Nanobody substitutions against a PIN family toxin

The target is a putative toxin-antitoxin system toxin component, PIN family, from Candidatus Roizmanbacteria.

Target sequence: MEQIPIFLDTDVIISALISSKGAAFTILNNQMLQKIVSKYIVEEVTEVCRRLKISKQKQSTLKNLTQISVQLKKEELMKTFAGYVLDQEDCHVVAGAVISGTKFLLTYNLKDYRTLKISNDLSVMVMSPGTFLQYLRSL

Starting nanobody, numbered sequentially along the chain: QVQLQESGGGLVQAGGSLRLSCAASGNIDSNYHPGWYRQAPGKEREFVAGIYRAVTAYADSVKGRFTISRDNAKNTVYLQMNSLKPEDTAVYYCAAKYAPQRLSYWGQGTQVTVSS

Predicted complex (target, then binder):
């Protein structure tokens, strides 16, 4: 049984923690998907969960995530990835997706990513969770 | 078309080291970004290490013990594996992606066995 690897932006994980109704929750609970995040994504999720007082019980879904460590500081990633994002704070998201070898980066914040350039240069398709579920049904 | 050939696997005692190589040939172009993956018996294939330009990333289970590097002149990617543990026993694959076709190419795999 071969899982489909996907890289998750912070907002997708948070959406799945806040609501059991929707594409993000469905994706986080789909056993045919390998959910990949970087250490930077985990740090962002942890900070948001602390600020929003999301319970440790709800955070338990995070243990089904495959975590990777990108070796450069966020600031250094801008040298390579700034051309793919409108907000330079999102460079680490593109970096994680590319380096982990995933074909899919899931985010609700599509406007912050130059999706065509990412697809053409880096072979990563940036999609919303809902669009990704529609893609899976077409398989 | 791209062909990937892994080498360097074998049997090694716990605590030992191995160096894997992945030689790429064929239509290798500017969008080549390779990585290493592994699959242990009965488990899913997992990411081990990746490299893109000067940026590297590692699975948490191998961070600090494994180092990915590459020689662009030889179109070869290396995985230096130090402080090996029995849990590192797996078939190791190199893979590469090419845009714009969004194709993934995989090598045949090389067995790494770490005895205690």
């Amino acid at each position: 049984m071969e899982q489909i690897p996907i890289f998750l932006d912070t907002d997708v994980i948070i959406s799945a923690l806040i609501s059991s109704k929707g594409a993000a929750f469905t994706i986080l609970n789909n056993q045919m998907l390998q959910k990949i995040v970087s250490k930077y994504i985990v740090e962002e999720v942890t900070e948001v969960c602390r600020r929003l007082k999301i319970s440790k019980q709800k955070q338990s879904t995070l243990k089904n995530l495959t975590q990777i460590s990108v070796q450069l500081k966020k600031e250094e990633l801008m040298k390579t990835f700034a051309g793919y994002v409108l907000d330079q704070e999102d460079c680490h998201v593109v970096a994680g997706a590319v380096i982990s070898g995933t074909k899919f980066l899931l985010t609700y914040n599509l406007k912050d990513y130059r999706t065509l350039k990412i697809s053409n240069d880096l072979s990563v398709m940036v999609m919303s969770p809902g669009t990704f579920l529609q893609y899976l049904r077409s398989l | 078309q791209v062909q990937l050939q892994e080498s360097g696997g074998g049997l090694v005692q716990a605590g030992g080291s191995l160096r894997l190589s992945c030689a790429a040939s064929g239509n290798i172009d500017s969008n080549y970004h390779p990585g290493w993956y592994r699959q242990a018996p009965g488990k899913e294939r997992e990411f081990v290490a990746g490299i893109y330009r000067a940026v590297t990333a590692y699975a948490d289970s191998v961070k600090g013990r494994f180092t990915i590097s590459r020689d662009n002149a030889k179109n070869t990617v290396y995985l230096q594996m130090n402080s090996l543990k029995p849990e590192d026993t797996a078939v190791y694959y190199c893979a590469a992606k090419y845009a714009p076709q969004r194709l993934s190419y995989w090598g045949q795999g090389t067995q790494v066995t770490v005895s205690s």

Every structure and outcome here is a computed prediction, and none has been measured in an experiment.

Problem: What does H33Q, a histidine-to-glutamine substitution in the binder's CDR1, do?

Solution: It is expected to enhance affinity greatly, and the variant becomes the parent sequence. H33 only grazes target V98 and L122, whereas Q33 rests against L122 and hydrogen bonds to its backbone. A flexible amide probably reaches that backbone more easily than a ring does. Elsewhere, binder S104 gains a hydrogen bond to target K103, and binder K97 loses its bond to target G101.

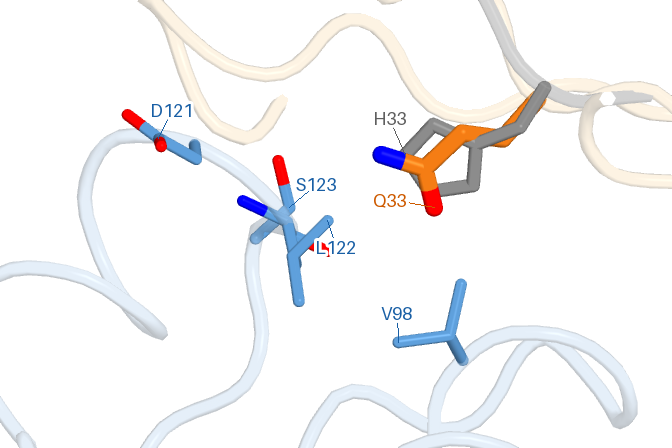
H33Q, with the old side chain in gray, the new one in orange, and target V98, D121, L122 and S123 in blue. Dashes in these pictures mark polar contacts in a single prediction; the description keeps to bonds found in a majority of the models.

Problem: How does the binder fare with V55K/A99Y, in CDR2 and CDR3?

Solution: It is far inferior by the score. In the parent, V55 lies against target L72, L77 and I99, while A99 contacts target D121 and S123. The variant cannot be placed reliably. A charge on a hydrophobic patch and a bulky ring replacing a methyl group are both plausible causes.

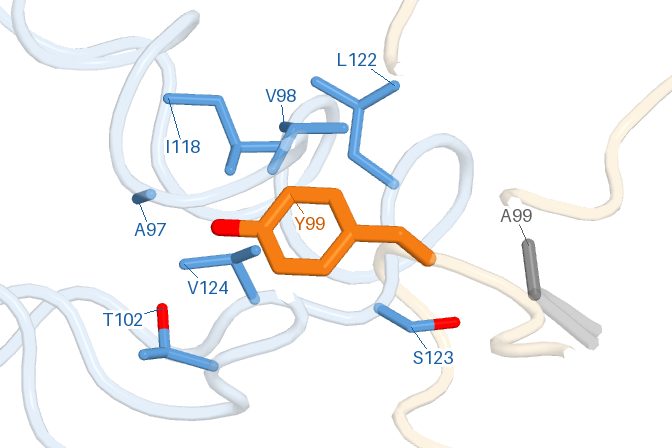
A99Y overlaid on the parent's pose, near target V98, I118, L122 and S123.

Problem: What follows from K97N, which shortens a CDR3 side chain and removes its charge?

Solution: The variant is superior by the score and is carried forward. K97 leans on target G101 and S123 and hydrogen bonds to the backbone of T102, while N97 merely brushes target G101 and K103. Binder Q33 also loses its bond to target L122. These contacts do not explain the gain, though removing a positive charge near target K103 may help.

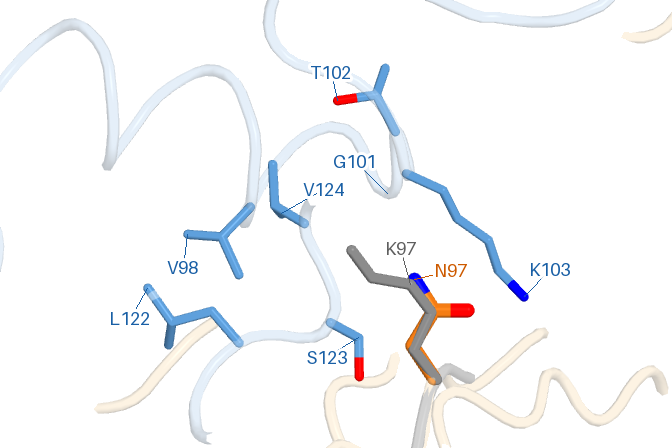
K97N beside target G101, T102, K103 and S123.

Problem: What is the effect of I51M/Y98W, in CDR2 and CDR3?

Solution: A large reduction in affinity is expected. Binder I51 and Y98 have only glancing contacts, with target I99 and S123 respectively. The variant docks differently, with the M51 backbone hydrogen bonded to target R51 and W98 lacking a stable partner. The original residues may help shape their loops, but their roles cannot be separated here.

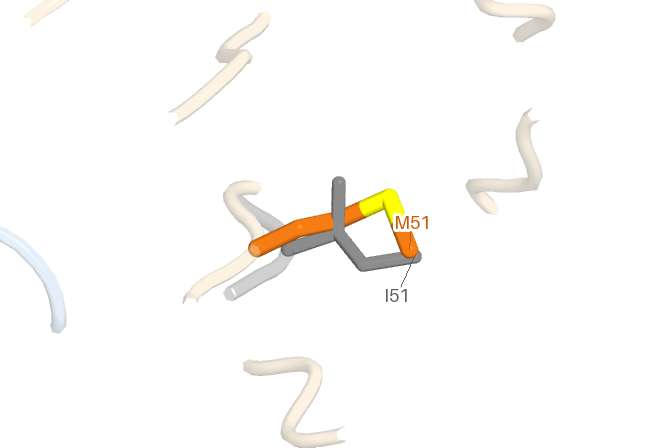
I51M with the parent overlaid on the variant's pose, and no target residue close enough to draw.

Problem: What happens when G50A adds a methyl group in CDR2?

Solution: The result is inferior by the score. G50 lightly touches target I99, but A50 makes no lasting contact and the binder sits differently. This spot may need glycine's small size or its backbone freedom.

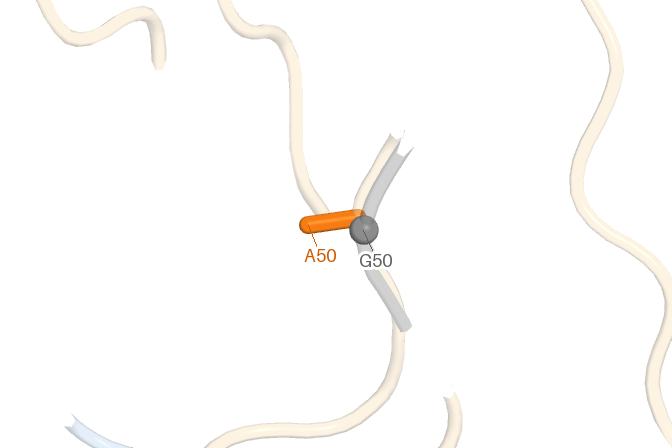
G50A with the parent superimposed on the variant's pose, and no target residue within drawing range.

Problem: Where does Y52R/R102N, in CDR2 and CDR3, take the design?

Solution: It is expected to reduce affinity sharply. Binder Y52 nestles against target T80, F81 and L122, while binder R102 hydrogen bonds to target K103 and S119 and touches S123. No dependable arrangement emerges for the variant. Arginine seems a poor match for the ring's largely nonpolar surroundings, although R102N may also contribute.

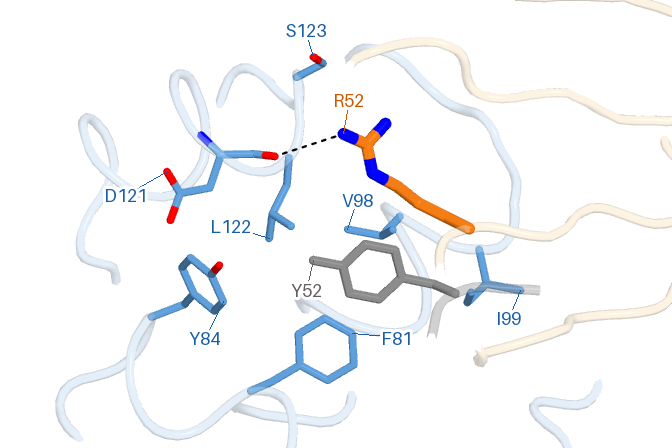
Y52R near target F81, Y84, V98 and L122.

Problem: How does N97S, a further shortening in CDR3, compare with the parent sequence?

Solution: By the score it is far inferior. N97 only skims target G101 and K103, yet with serine the binder's placement becomes uncertain. Such light contacts do not account for so large a loss.

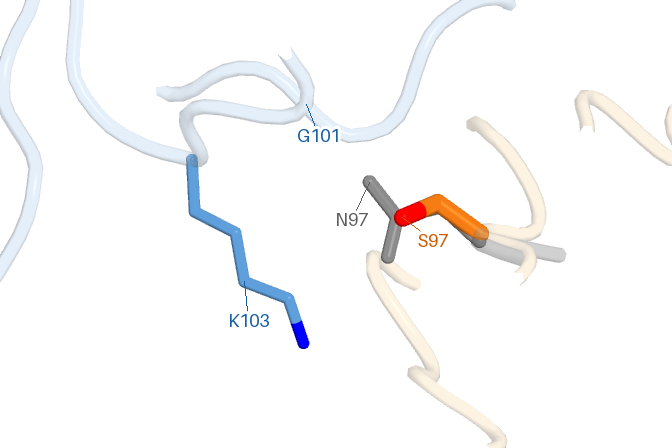
N97S overlaid on the parent's pose, beside target G101 and K103.

Problem: What does Y52M/N97Q do, replacing a CDR2 ring and lengthening a CDR3 amide?

Solution: Affinity is expected to fall steeply. The parent sets Y52 against target T80, F81 and L122 and N97 near target G101 and K103, but the variant has no well-defined docking position. Methionine may be unable to stand in for a flat ring, or glutamine may be a poor fit at 97.

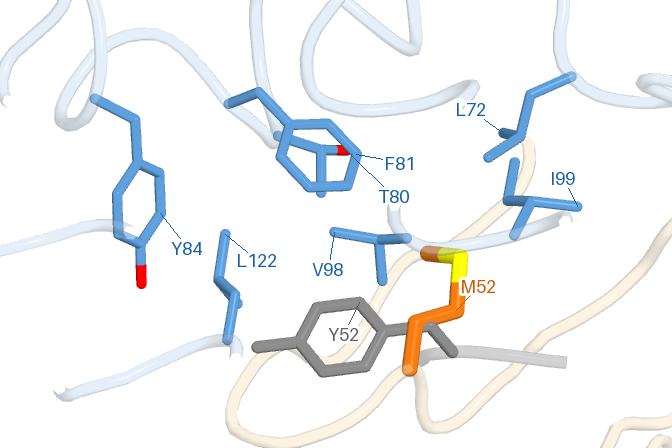
Y52M among target T80, F81, V98 and L122.

Problem: What comes of G50W/Y58V, both in CDR2?

Solution: This pair is far inferior by the score. G50 sits just within reach of target I99, while Y58 pairs its backbone with target S69 and lies against Q71. The variant's contacts cannot be assigned with confidence. Crowding by tryptophan would agree with the G50A result, but valine's share is unknown.

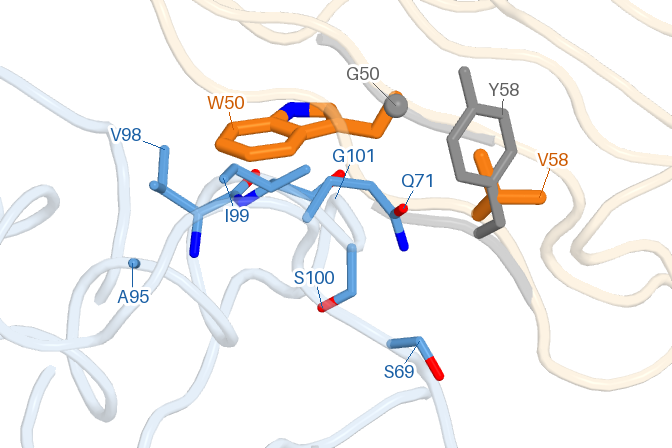
G50W/Y58V overlaid on the parent's pose, with target S69, Q71, V98 and I99.

Problem: How does the interface respond to A57S, which adds a hydroxyl in CDR2?

Solution: The substitution is expected to reduce affinity greatly. The A57 methyl tucks against target V70 and I99, and with serine no convincing complex is predicted. The likely cost is burying a polar group between side chains that cannot hydrogen bond to it.

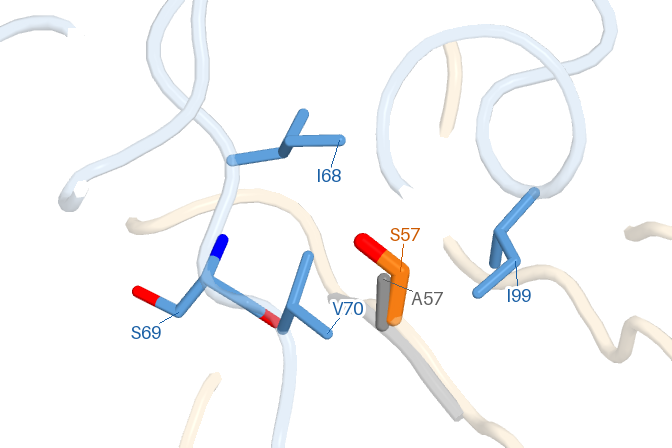
A57S overlaid on the parent's pose, near target I68, S69, V70 and I99.

Problem: What about P34V/Y58S, in CDR1 and CDR2?

Solution: The pair is expected to enhance affinity and joins the parent sequence. Neither P34 nor V34 holds a contact with the target. S58 gives up the ring's contact with target Q71 but keeps the backbone bond to S69, which needs no particular side chain.

Binder Q33 now rests on target I99 and hydrogen bonds to its backbone, and binder N97 bonds to target K103. Meanwhile, binder A99 loses its packing with target D121, and binder R102 its backbone bond to target K103. Removing the proline may let neighbouring Q33 resettle, but neither substitution is tested alone.

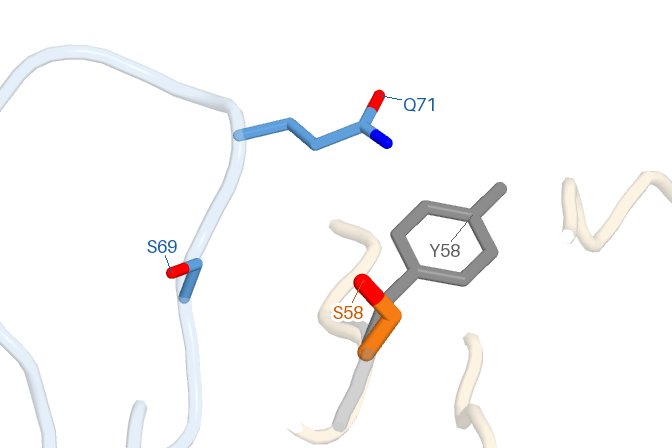
Y58S beside target S69 and Q71.

Problem: How does A57V/P100N, in CDR2 and CDR3, turn out?

Solution: It proves far inferior by the score. Binder A57 fits against target V70 and I99, and binder P100 grazes target N120, D121 and S123. The variant finds no reliable position. Valine may be too large, or CDR3 may depend on proline's rigidity.

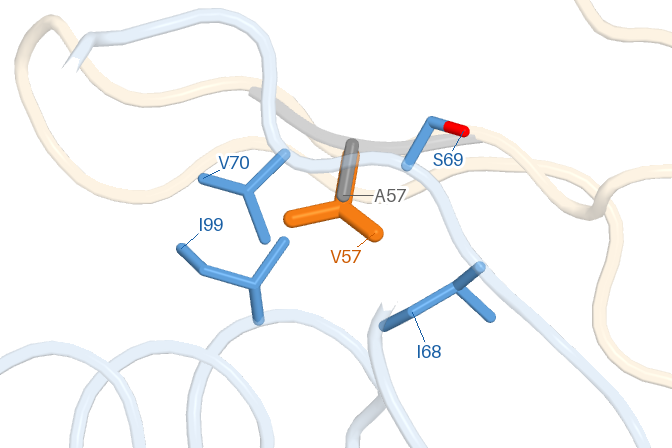
A57V overlaid on the parent's pose, with target I68, S69, V70 and I99.

Problem: What does A99L/R102G do, enlarging one CDR3 side chain and removing another?

Solution: The variant is superior by the score and becomes the parent sequence. Like A99, L99 hydrogen bonds through its backbone to target S123, but it adds backbone-to-backbone pairing there and presses against target L122. R102 has no persistent contact by this stage, whereas the G102 backbone bonds to target S123.

Binder Y52, V55 and N97 lose their interactions with target L122, L72 and K103, respectively. The leucine pairing and a closer backbone fit plausibly outweigh those losses, though the credit belongs to the two substitutions together.

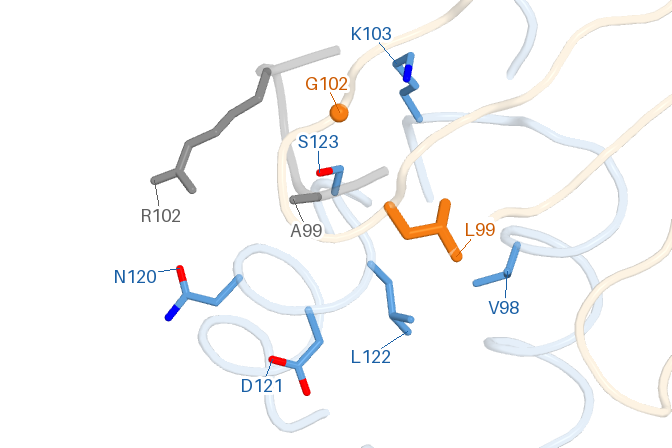
A99L/R102G near target K103, D121, L122 and S123.

Problem: On this parent, what is the effect of A57V/P100I, in CDR2 and CDR3?

Solution: A steep drop in affinity is expected. V57 keeps alanine's contacts with target V70 and I99 and adds I68, while I100 brushes the same residues as proline. Binder Y52 trades target V98 for I99 and L122, and binder L99 loses its backbone pairing with target S123. Either substitution could be nudging the loops out of alignment, despite the added hydrophobic contact.

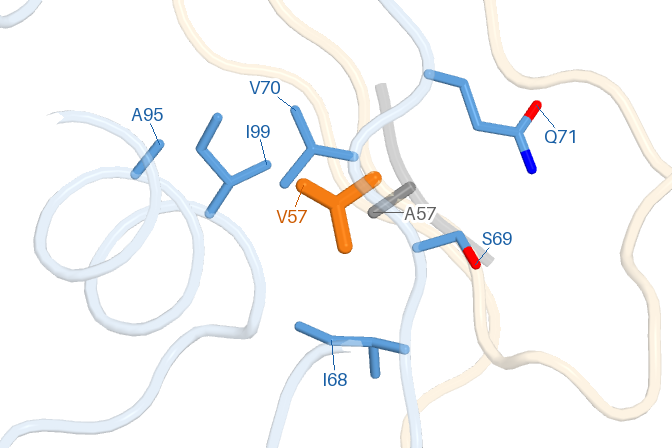
A57V among target I68, V70, A95 and I99.

Problem: What happens when V55F puts an aromatic ring in CDR2?

Solution: Predicted affinity is about the same, so V55 stays. Valine touches target L77 and I99, and phenylalanine extends that reach to L72, T80 and F81. Binder E44 gains a hydrogen bond to the backbone of target Q3, while binder F47 loses its packing against target I99. The patch appears to accept a larger hydrophobic group without rewarding it.

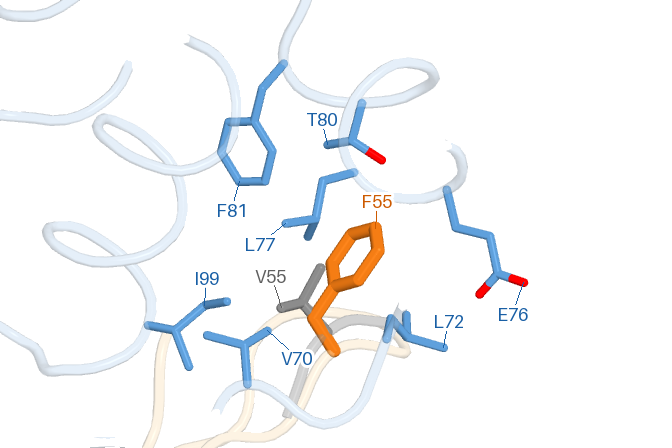
V55F with target L72, L77, T80, F81 and I99.

Problem: How does Q33R/I51H, in CDR1 and CDR2, compare?

Solution: It is roughly level by the score and is not carried forward. R33 keeps glutamine's hydrogen bond to the backbone of target I99 but lies against G101 instead. H51, like isoleucine, hardly reaches target I99. Binder Y52 regains target L122, while binder L99 loses its backbone pairing with target S123. These gains and losses may cancel.

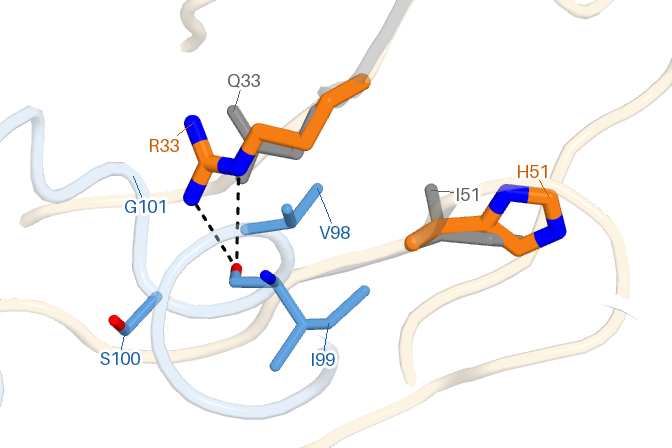
Q33R/I51H beside target V98, I99, S100 and G101.

The best design comes from the A99L/R102G round and carries H33Q/P34V/Y58S/K97N/A99L/R102G. It is far superior to the start by the score, and its interface is predicted with confidence.

Final sequence: QVQLQESGGGLVQAGGSLRLSCAASGNIDSNYQVGWYRQAPGKEREFVAGIYRAVTASADSVKGRFTISRDNAKNTVYLQMNSLKPEDTAVYYCAANYLPQGLSYWGQGTQVTVSS

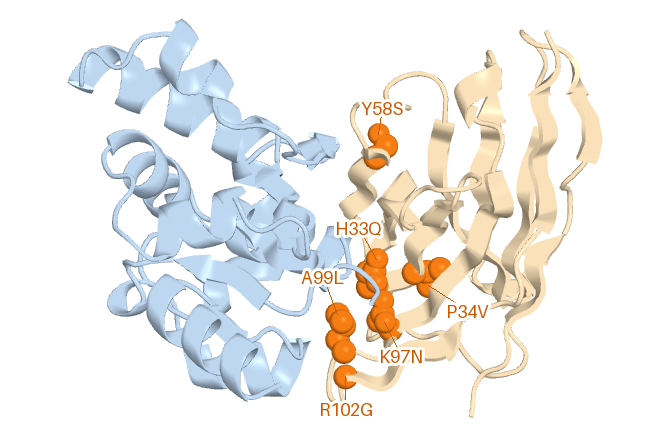
The final complex, with the target in pale blue, the binder in pale orange, and side chains that differ from the start as orange spheres.

The predictions favor a binder that covers the hydrophobic surface around target I99 with side chains of suitable size. Binder F47 meets target I68, I99 and S100, binder Y52 meets target T80, F81 and V98, and binder A57 fits against target V70 and I99. Binder position 55 accepts valine or phenylalanine, while position 50 does best as glycine.

Around that surface, the favored contacts largely involve backbone atoms. Binder T56, S58 and D60 pair with the backbones of target Q71, S69 and Q67, and D60 also forms a salt bridge with target K39. Binder Q33 and Y37 hydrogen bond to the backbones of target I99 and S100, with a flexible donor appearing to suit position 33. In CDR3, the predictions prefer asparagine at 97, and L99 together with G102 alongside target L122 and S123.

On the binder, they disfavor serine at 57 or 97 and added bulk at 50. Lysine at 55, tyrosine at 99, valine at 57, and replacements of Y52, Y98 or P100 also call for caution, although each appears only in paired substitutions, so its own cost remains uncertain.